Substitutions in a nanobody against an LprI-like protein

A surface that mixes hydrophobic side chains with charged and polar ones poses a chemical problem: burying nonpolar groups is favorable, but taking water from polar groups is costly unless they find new partners. The target, lysozyme inhibitor LprI-like N-terminal domain-containing protein from Paraburkholderia, presents such a surface across its helices and loops. The binder is a 125-residue nanobody whose framework carries three binding loops, CDR1 to CDR3.

Target sequence: MLANCDANQMSLNFCAWRDRVVAEQKLQDVVEDKSAKFPSCKARLEKKIAGWKKRRDASCKKSAEVKYGGGSILPMEIAACQTAETDHMTKVVGSIRRCD

Starting nanobody: EVQLVESGGGVVQPGGSLRLSCAASGFTISSSIMYWYRQAAGIERELIASIGRDGSTDYVDSVKGRFTISRDNSENTMYLQMNSLRAEDTGLYYCAKLHLRRGSSGAQLRVHLYWGQGTLVTVSS

Modelled complex:
């Protein structure tokens, strides 16, 4: 267990990256579950997720740059933003009851 | 209450040296990752140096070999020793303290920086 995420900037960056990987796996699991339950939604859902992911990445990069400019803190803040956006999308996908 | 007070800025000729101080109160300086940022006129703040809780340091390429971040835990103070100063080093210098939170789900890292008020460094001939 990485108990010392805040030991230095490298550890913070790694932990933020790890958190994003976990959040993305959760989203993928929910997307696969909804695609199995509503097969006619699969293509539309995949297209929605792909478009959303591009917007997430652009928005998180811009937001982090506005907050901190550049430097070694930037990868951590980008990953943290991506995690939060991914957790939100997981809830959105999880609440889908039909293909609209 | 977390407070950070920078001092030691001034006017210096190119090639000169300055030592900035960041006096901390409301927390133990070694318990947090600490940063030095700088901001030139018309530019966003730039992270230039960090010191970890474990004492490890990191620098942006433009200051490596010229600037040294350090701390004195008995004085609860962080320092930035700036040598071989250049005109492009002119700006407002801030120290910052990391405050890291996890969100309600426990997975999200939320970054908050506590800032000092800054100390002005002017490098001019």
């Amino acid at each position: 267990m990485l108990a010392n995420c805040d030991a230095n900037q490298m550890s913070l960056n790694f932990c933020a990256w790890r958190d994003r990987v976990v959040a993305e796996q959760k989203l993928q699991d929910v997307v696969e579950d909804k695609s199995a339950k509503f097969p006619s939604c699969k293509a539309r859902l995949e297209k929605k997720i792909a478009g959303w992911k591009k917007r997430r990445d652009a928005s998180c990069k811009k937001s982090a740059e506005v907050k901190y400019g550049g430097g070694s803190i930037l990868p951590m803040e980008i990953a943290a933003c991506q995690t939060a956006e991914t957790d939100h999308m997981t809830k959105v996908v999880g609440s889908i009851r039909r293909c609209d | 209450e977390v407070q950070l007070v920078e001092s030691g800025g001034g006017v210096v000729q190119p090639g000169g040296s300055l030592r900035l101080s960041c006096a901390a109160s409301g927390f133990t300086i070694s318990s947090s990752i600490m940063y030095w940022y700088r901001q030139a006129a018309g530019i966003e703040r730039e992270l230039i140096a960090s010191i970890g809780r474990d004492g490890s340091t990191d620098y942006v390429d433009s200051v490596k070999g010229r600037f040294t971040i350090s701390r004195d835990n008995s004085e609860n103070t962080m320092y930035l020793q700036m040598n071989s100063l250049r005109a492009e080093d002119t700006g407002l210098y801030y120290c910052a303290k990391l405050h890291l939170r996890r969100g309600s789900s426990g997975a999200q890292l939320r970054v908050h920086l506590y800032w000092g008020q800054g100390t002005l460094v002017t490098v001019s001939s």

All structures and outcomes here are computed, and none is confirmed by experiment. Each variant is made from the template, the best design so far, and compared with it. Numbering is sequential along each chain and follows no antibody scheme.

Problem: Does G52V, in the binder's CDR2, improve or worsen predicted binding?

Solution: It worsens it. G52 only grazes target A7 and N8, and with valine the binder cannot be placed reliably. A branched side chain may crowd this spot or strain the loop. The starting design remains the template.

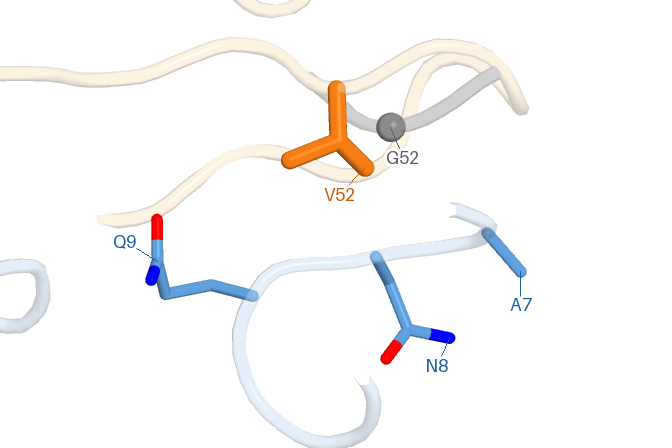
G52V beside target A7, N8 and Q9, with the old side chain gray, the new one orange and target residues blue. Throughout, dashed lines are the polar contacts of just the one model drawn; the text follows the consensus of the predictions, so the two can differ.

Problem: Is R53K, in CDR2, likely to harm binding?

Solution: No, it is likely neutral. Like arginine, lysine lies against target D6 and A7, with a salt bridge to D6 and a backbone hydrogen bond to A7. Binder R102 and L109 lose contacts at no evident net cost. The template keeps R53.

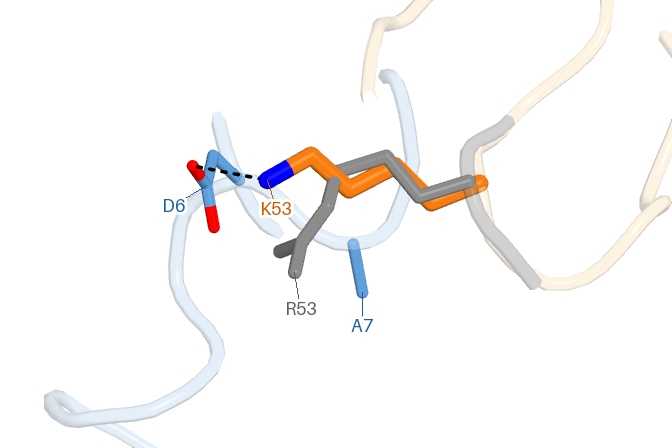
R53K with target D6 and A7.

Problem: Following S105Y, in CDR3, how does the binder compare with the template?

Solution: It is predicted to bind comparably. Neither serine nor the much larger tyrosine makes a lasting contact with the target, which probably explains the indifference. S105 stays.

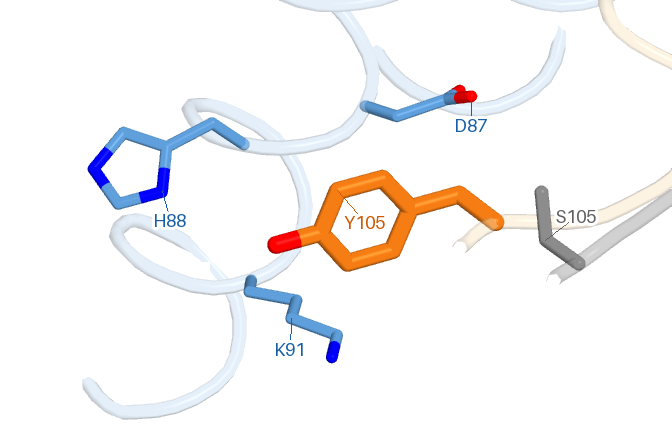
S105Y with target D87, H88 and K91.

Problem: Would you expect I33V, in CDR1, to destabilize the complex?

Solution: No, the complex is likely stabilized. Isoleucine touches target D6, A7, N8 and L12, while valine, one carbon smaller, keeps only N8 and L12. Binder L100 and L109 also lose packing, and binder R102 is no longer near the like charge of target R18. The smaller residue may let the binder settle with less crowding or repulsion. This variant becomes the template.

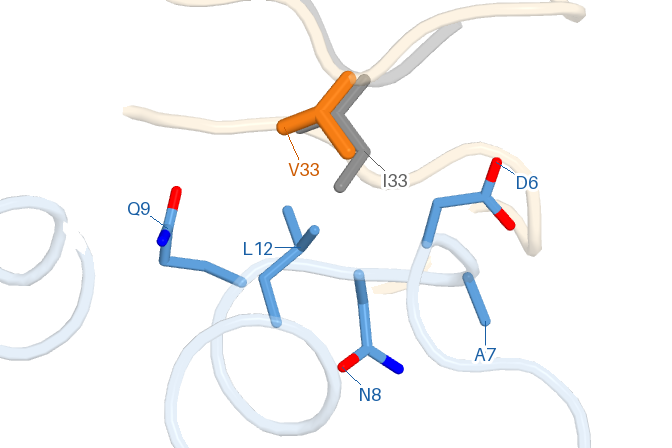
I33V with target D6, A7, N8, Q9 and L12.

Problem: Does V111I, in CDR3, make this a weaker binder?

Solution: No, it is predicted to be stronger. Both residues form a backbone hydrogen bond with target Y68 and rest against Y68, M76 and E77. Since the partners are unchanged, isoleucine's extra carbon presumably fills the same space more snugly. V111I joins I33V in the template.

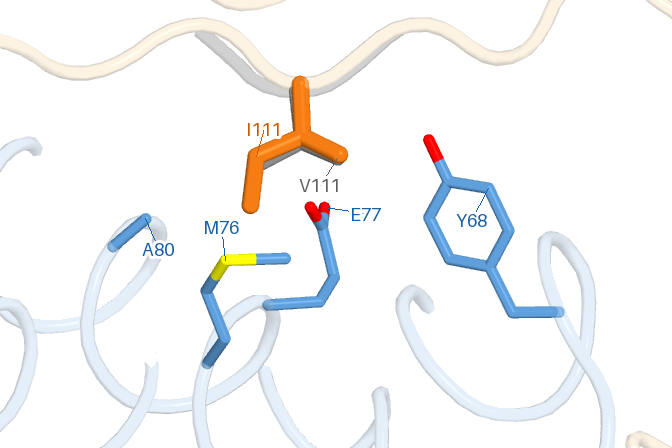
V111I with target Y68, M76, E77 and A80.

Problem: Does D58T, in CDR2, improve or worsen predicted binding?

Solution: It worsens it. Aspartate hydrogen-bonds to target S72, which threonine hardly reaches. A new hydrogen bond from binder R53 to target N4 apparently fails to make up the loss. D58 stays.

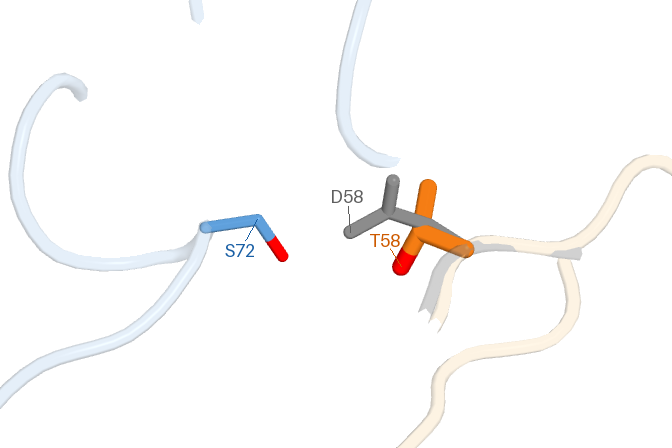
D58T with target S72.

Problem: Is Y35R, in CDR1, likely to harm binding?

Solution: Yes, it is likely very harmful. Tyrosine hydrogen-bonds to target Q9 and lies against Q9 and I73, whereas the arginine variant has no dependable modelled arrangement. A flexible, charged chain seems a poor replacement for a ring beside the hydrophobic I73. Y35 stays.

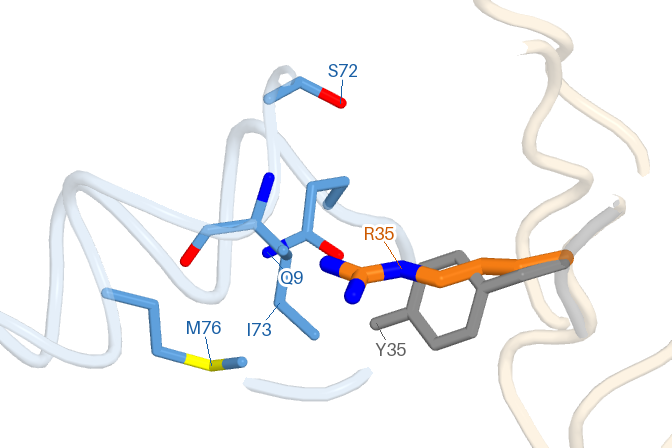
Y35R laid onto the earlier design's pose, with target Q9, S72, I73 and M76.

Problem: Following I111P, in CDR3, how does the binder compare with the template?

Solution: It is predicted to bind worse. Proline retains target M76 and E77 and a backbone hydrogen bond with Y68, but no longer packs against that tyrosine. Elsewhere, binder S56 loses its bond to target N8, and binder L100 reaches target L12. Proline's compact ring probably fills the space less well and may constrain the loop. I111 stays.

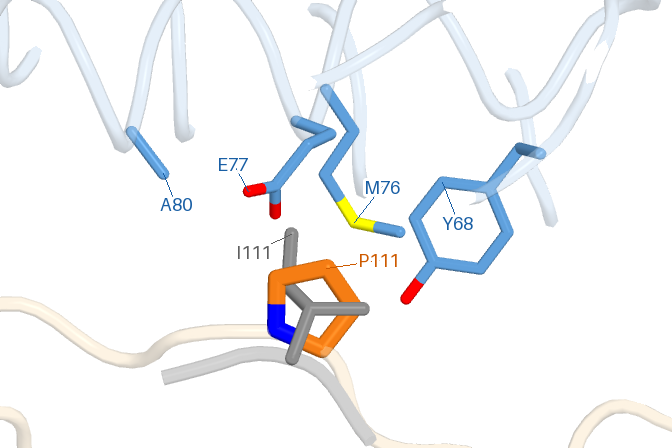
I111P with target Y68, M76, E77 and A80.

Problem: Would you expect D54N, in CDR2, to destabilize the complex?

Solution: Yes, the complex is likely destabilized. Asparagine preserves the backbone hydrogen bond to target A7 but loses aspartate's packing there and its hydrogen bond to target N8. Despite its similar shape, the amide seems to give up these contacts for nothing in return. D54 stays.

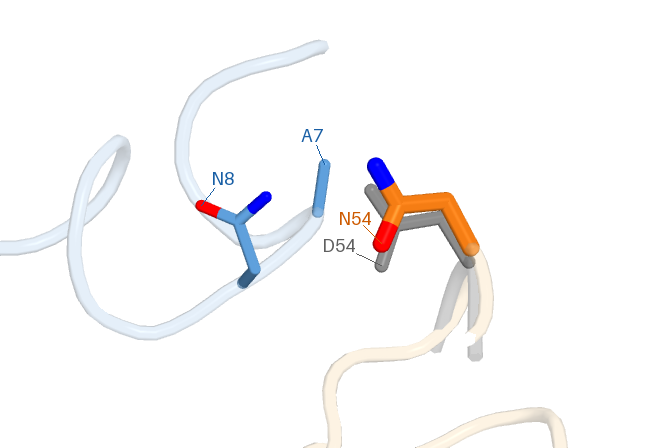
D54N with target A7 and N8.

Problem: Does Q108I, in CDR3, make this a weaker binder?

Solution: No, it is predicted to be far stronger. Glutamine merely brushes target D87, while isoleucine sits against target A16 and makes a backbone hydrogen bond to D19. Binder A107 also meets D19, binder L98 moves from target L12 to M76, and binder R102 replaces R53 in the salt bridge to target D6. A hydrophobic anchor on the helix appears to reseat the loop. Q108I enters the template.

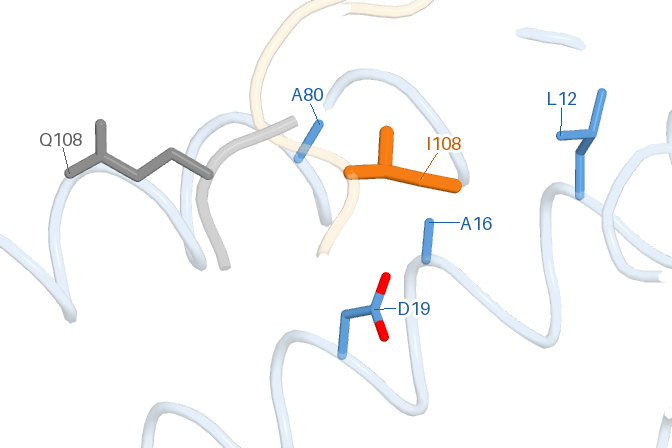
Q108I with target L12, A16, D19 and A80, the old binder laid onto the new pose.

Problem: Does L113S, in CDR3, improve or worsen predicted binding?

Solution: It worsens it greatly. Leucine covers target Y68 and I73 and forms a backbone hydrogen bond with Y68. With serine, the binder's placement becomes uncertain, plausibly because a small polar group cannot cover this hydrophobic patch. L113 stays.

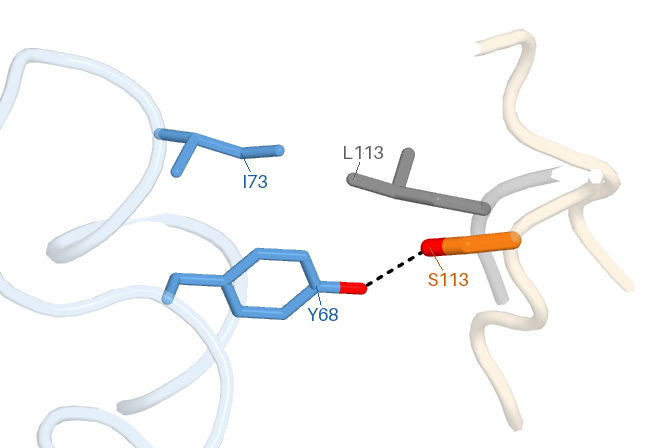
L113S with target Y68 and I73.

Problem: Is I108S, in CDR3, likely to harm binding?

Solution: Yes, it is likely very harmful. Serine gives up target A16 and D19 and only skims A84 and D87. Binder L98 returns to target L12, binder R53 regains its salt bridge, and binder A107 loses its packing. This reversal supports the idea that a hydrophobic side chain holds the newer arrangement. I108 stays.

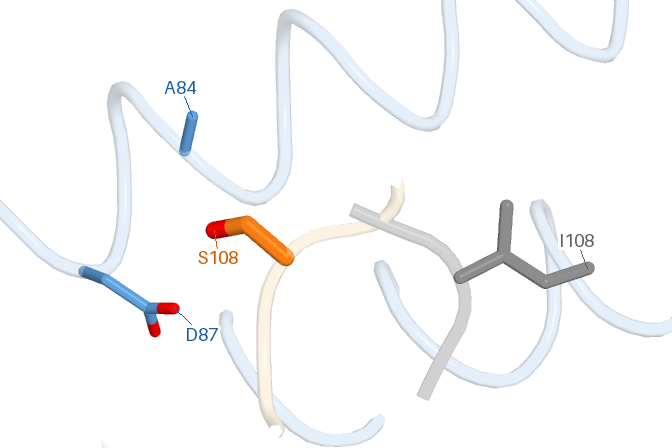
I108S with target A84 and D87, the old binder laid onto the new pose.

Problem: Following S105G, in CDR3, how does the binder compare with the template?

Solution: It is expected to bind comparably. Glycine, like serine and tyrosine, finds no consistent partner on the target, so size seems to matter little here. The template is unchanged.

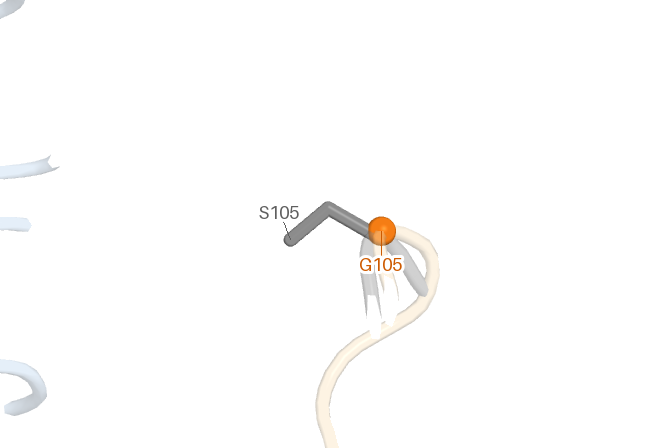
S105G, with no target residue near enough to be drawn.

Problem: Would you expect D54Y, in CDR2, to destabilize the complex?

Solution: No, stability likely stays the same. Tyrosine loses the hydrogen bonds to target A7 and N8, but still rests on A7 and gains a bond to target N4. That compensation, which asparagine lacks, may explain their different outcomes. Binder L98 also shifts from target M76 to L12, and binder L47 leaves target G71. The template keeps D54.

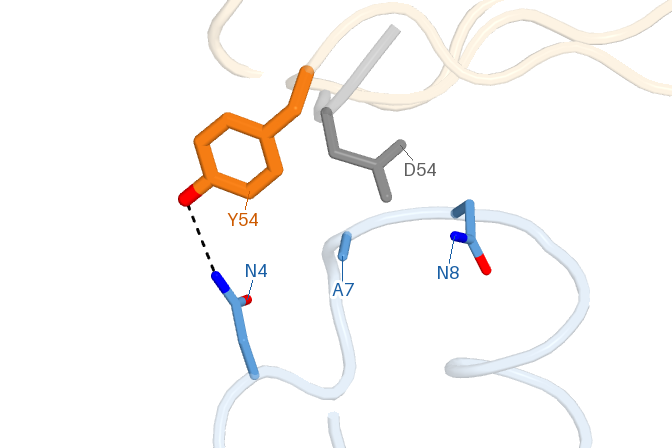
D54Y with target N4, A7 and N8.

Problem: Does R110K, in CDR3, make this a weaker binder?

Solution: No, it is predicted to be equivalent. Arginine lies near the like charge of target K67, while lysine, also positive, makes only glancing contact with K67 and A80. Binder L113 loses its backbone hydrogen bond to target Y68, perhaps offsetting any relief from repulsion. R110 stays.

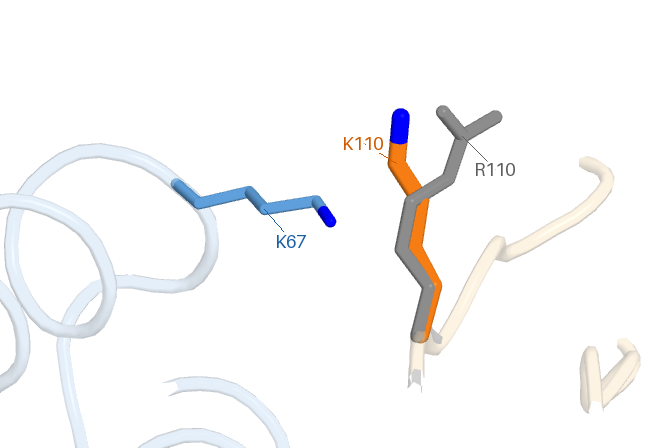
R110K with target K67.

Problem: Does D58L, in CDR2, improve or worsen predicted binding?

Solution: Neither; it looks neutral. Leucine exchanges the hydrogen bond to target S72 for packing against target Q9 and M10, and binder L47 loses target G71. Unlike threonine, leucine appears to repay the lost bond with contacts of its own. The template keeps D58.

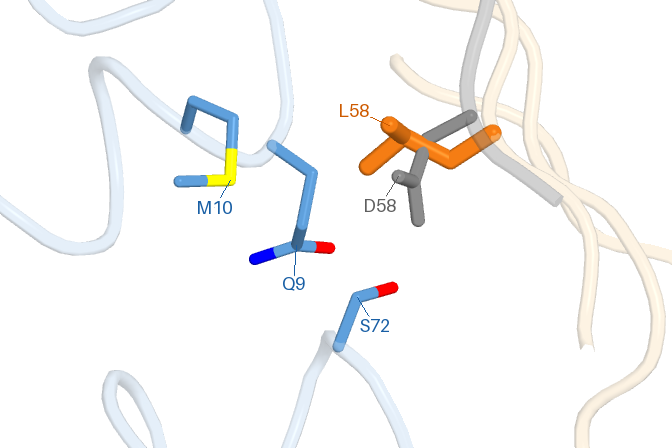
D58L with target Q9, M10 and S72.

Problem: Is L98I, in CDR3, likely to harm binding?

Solution: Yes, it is likely harmful. Both isomers touch target M76, and binder R53 and L100 even gain contacts with target N4 and L12, respectively. The contacts do not explain this result, although branching nearer the backbone might fit less well. L98 stays.

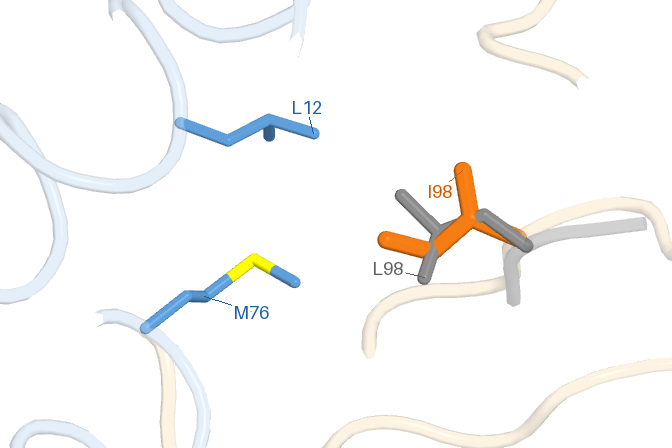
L98I with target L12 and M76.

Problem: Following L113W, in CDR3, how does the binder compare with the template?

Solution: It is predicted to bind far worse. Tryptophan still covers target Y68 and I73 and adds a hydrogen bond to E77, but loses the backbone bond to Y68. Binder I111 loses its backbone bond to target K67, binder R102 yields the target D6 salt bridge to R53, and binder L47 leaves target G71. The bulky ring probably pushes the loop out of position. L113 stays.

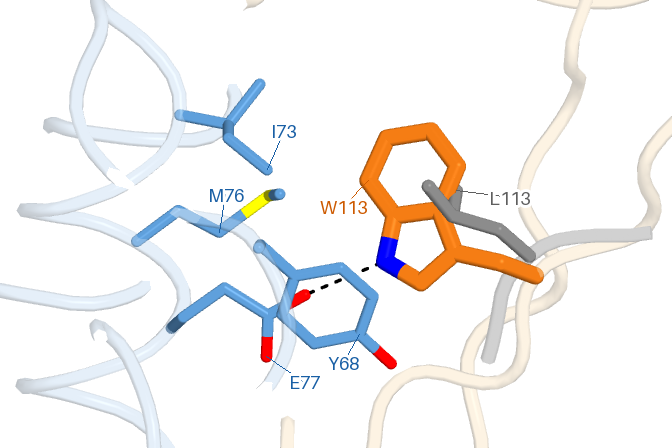
L113W with target Y68, I73, M76 and E77.

The best design overall carries I33V, V111I and Q108I. Its interface is modelled with confidence, and it is predicted to bind far better than the starting nanobody.

Final sequence: EVQLVESGGGVVQPGGSLRLSCAASGFTISSSVMYWYRQAAGIERELIASIGRDGSTDYVDSVKGRFTISRDNSENTMYLQMNSLRAEDTGLYYCAKLHLRRGSSGAILRIHLYWGQGTLVTVSS

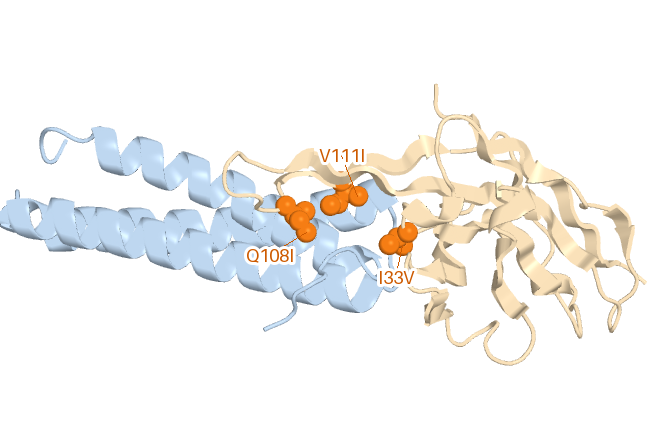
The final complex, with the target pale blue, the binder pale orange and the side chains that differ from the start as orange spheres.

For this target, the predictions favor hydrophobic side chains of well-matched size and shape in CDR3. Isoleucine at binder position 108, against target A16, gives the largest gain and fares far better than polar glutamine or serine. Position 111 prefers isoleucine to valine or proline beside target Y68, M76 and E77. Position 113 favors leucine over target Y68 and I73, with serine apparently too small and polar and tryptophan too large. At position 98, even exchanging leucine for its isomer is unfavorable.

In the binder's other loops, the predictions favor valine at 33, against target N8 and L12, and tyrosine at 35, against target Q9 and I73. They argue strongly against arginine at 35 and prefer glycine to valine at 52. Aspartate suits positions 54 and 58. Tyrosine at 54 and leucine at 58, which find other partners, are tolerated, while asparagine at 54 and threonine at 58 are best avoided. Either arginine or lysine serves at 53 and 110, and position 105 accepts small and large residues. Overall, the predicted preference is for snug nonpolar packing that leaves the surrounding hydrogen bonds intact or replaces them with useful contacts.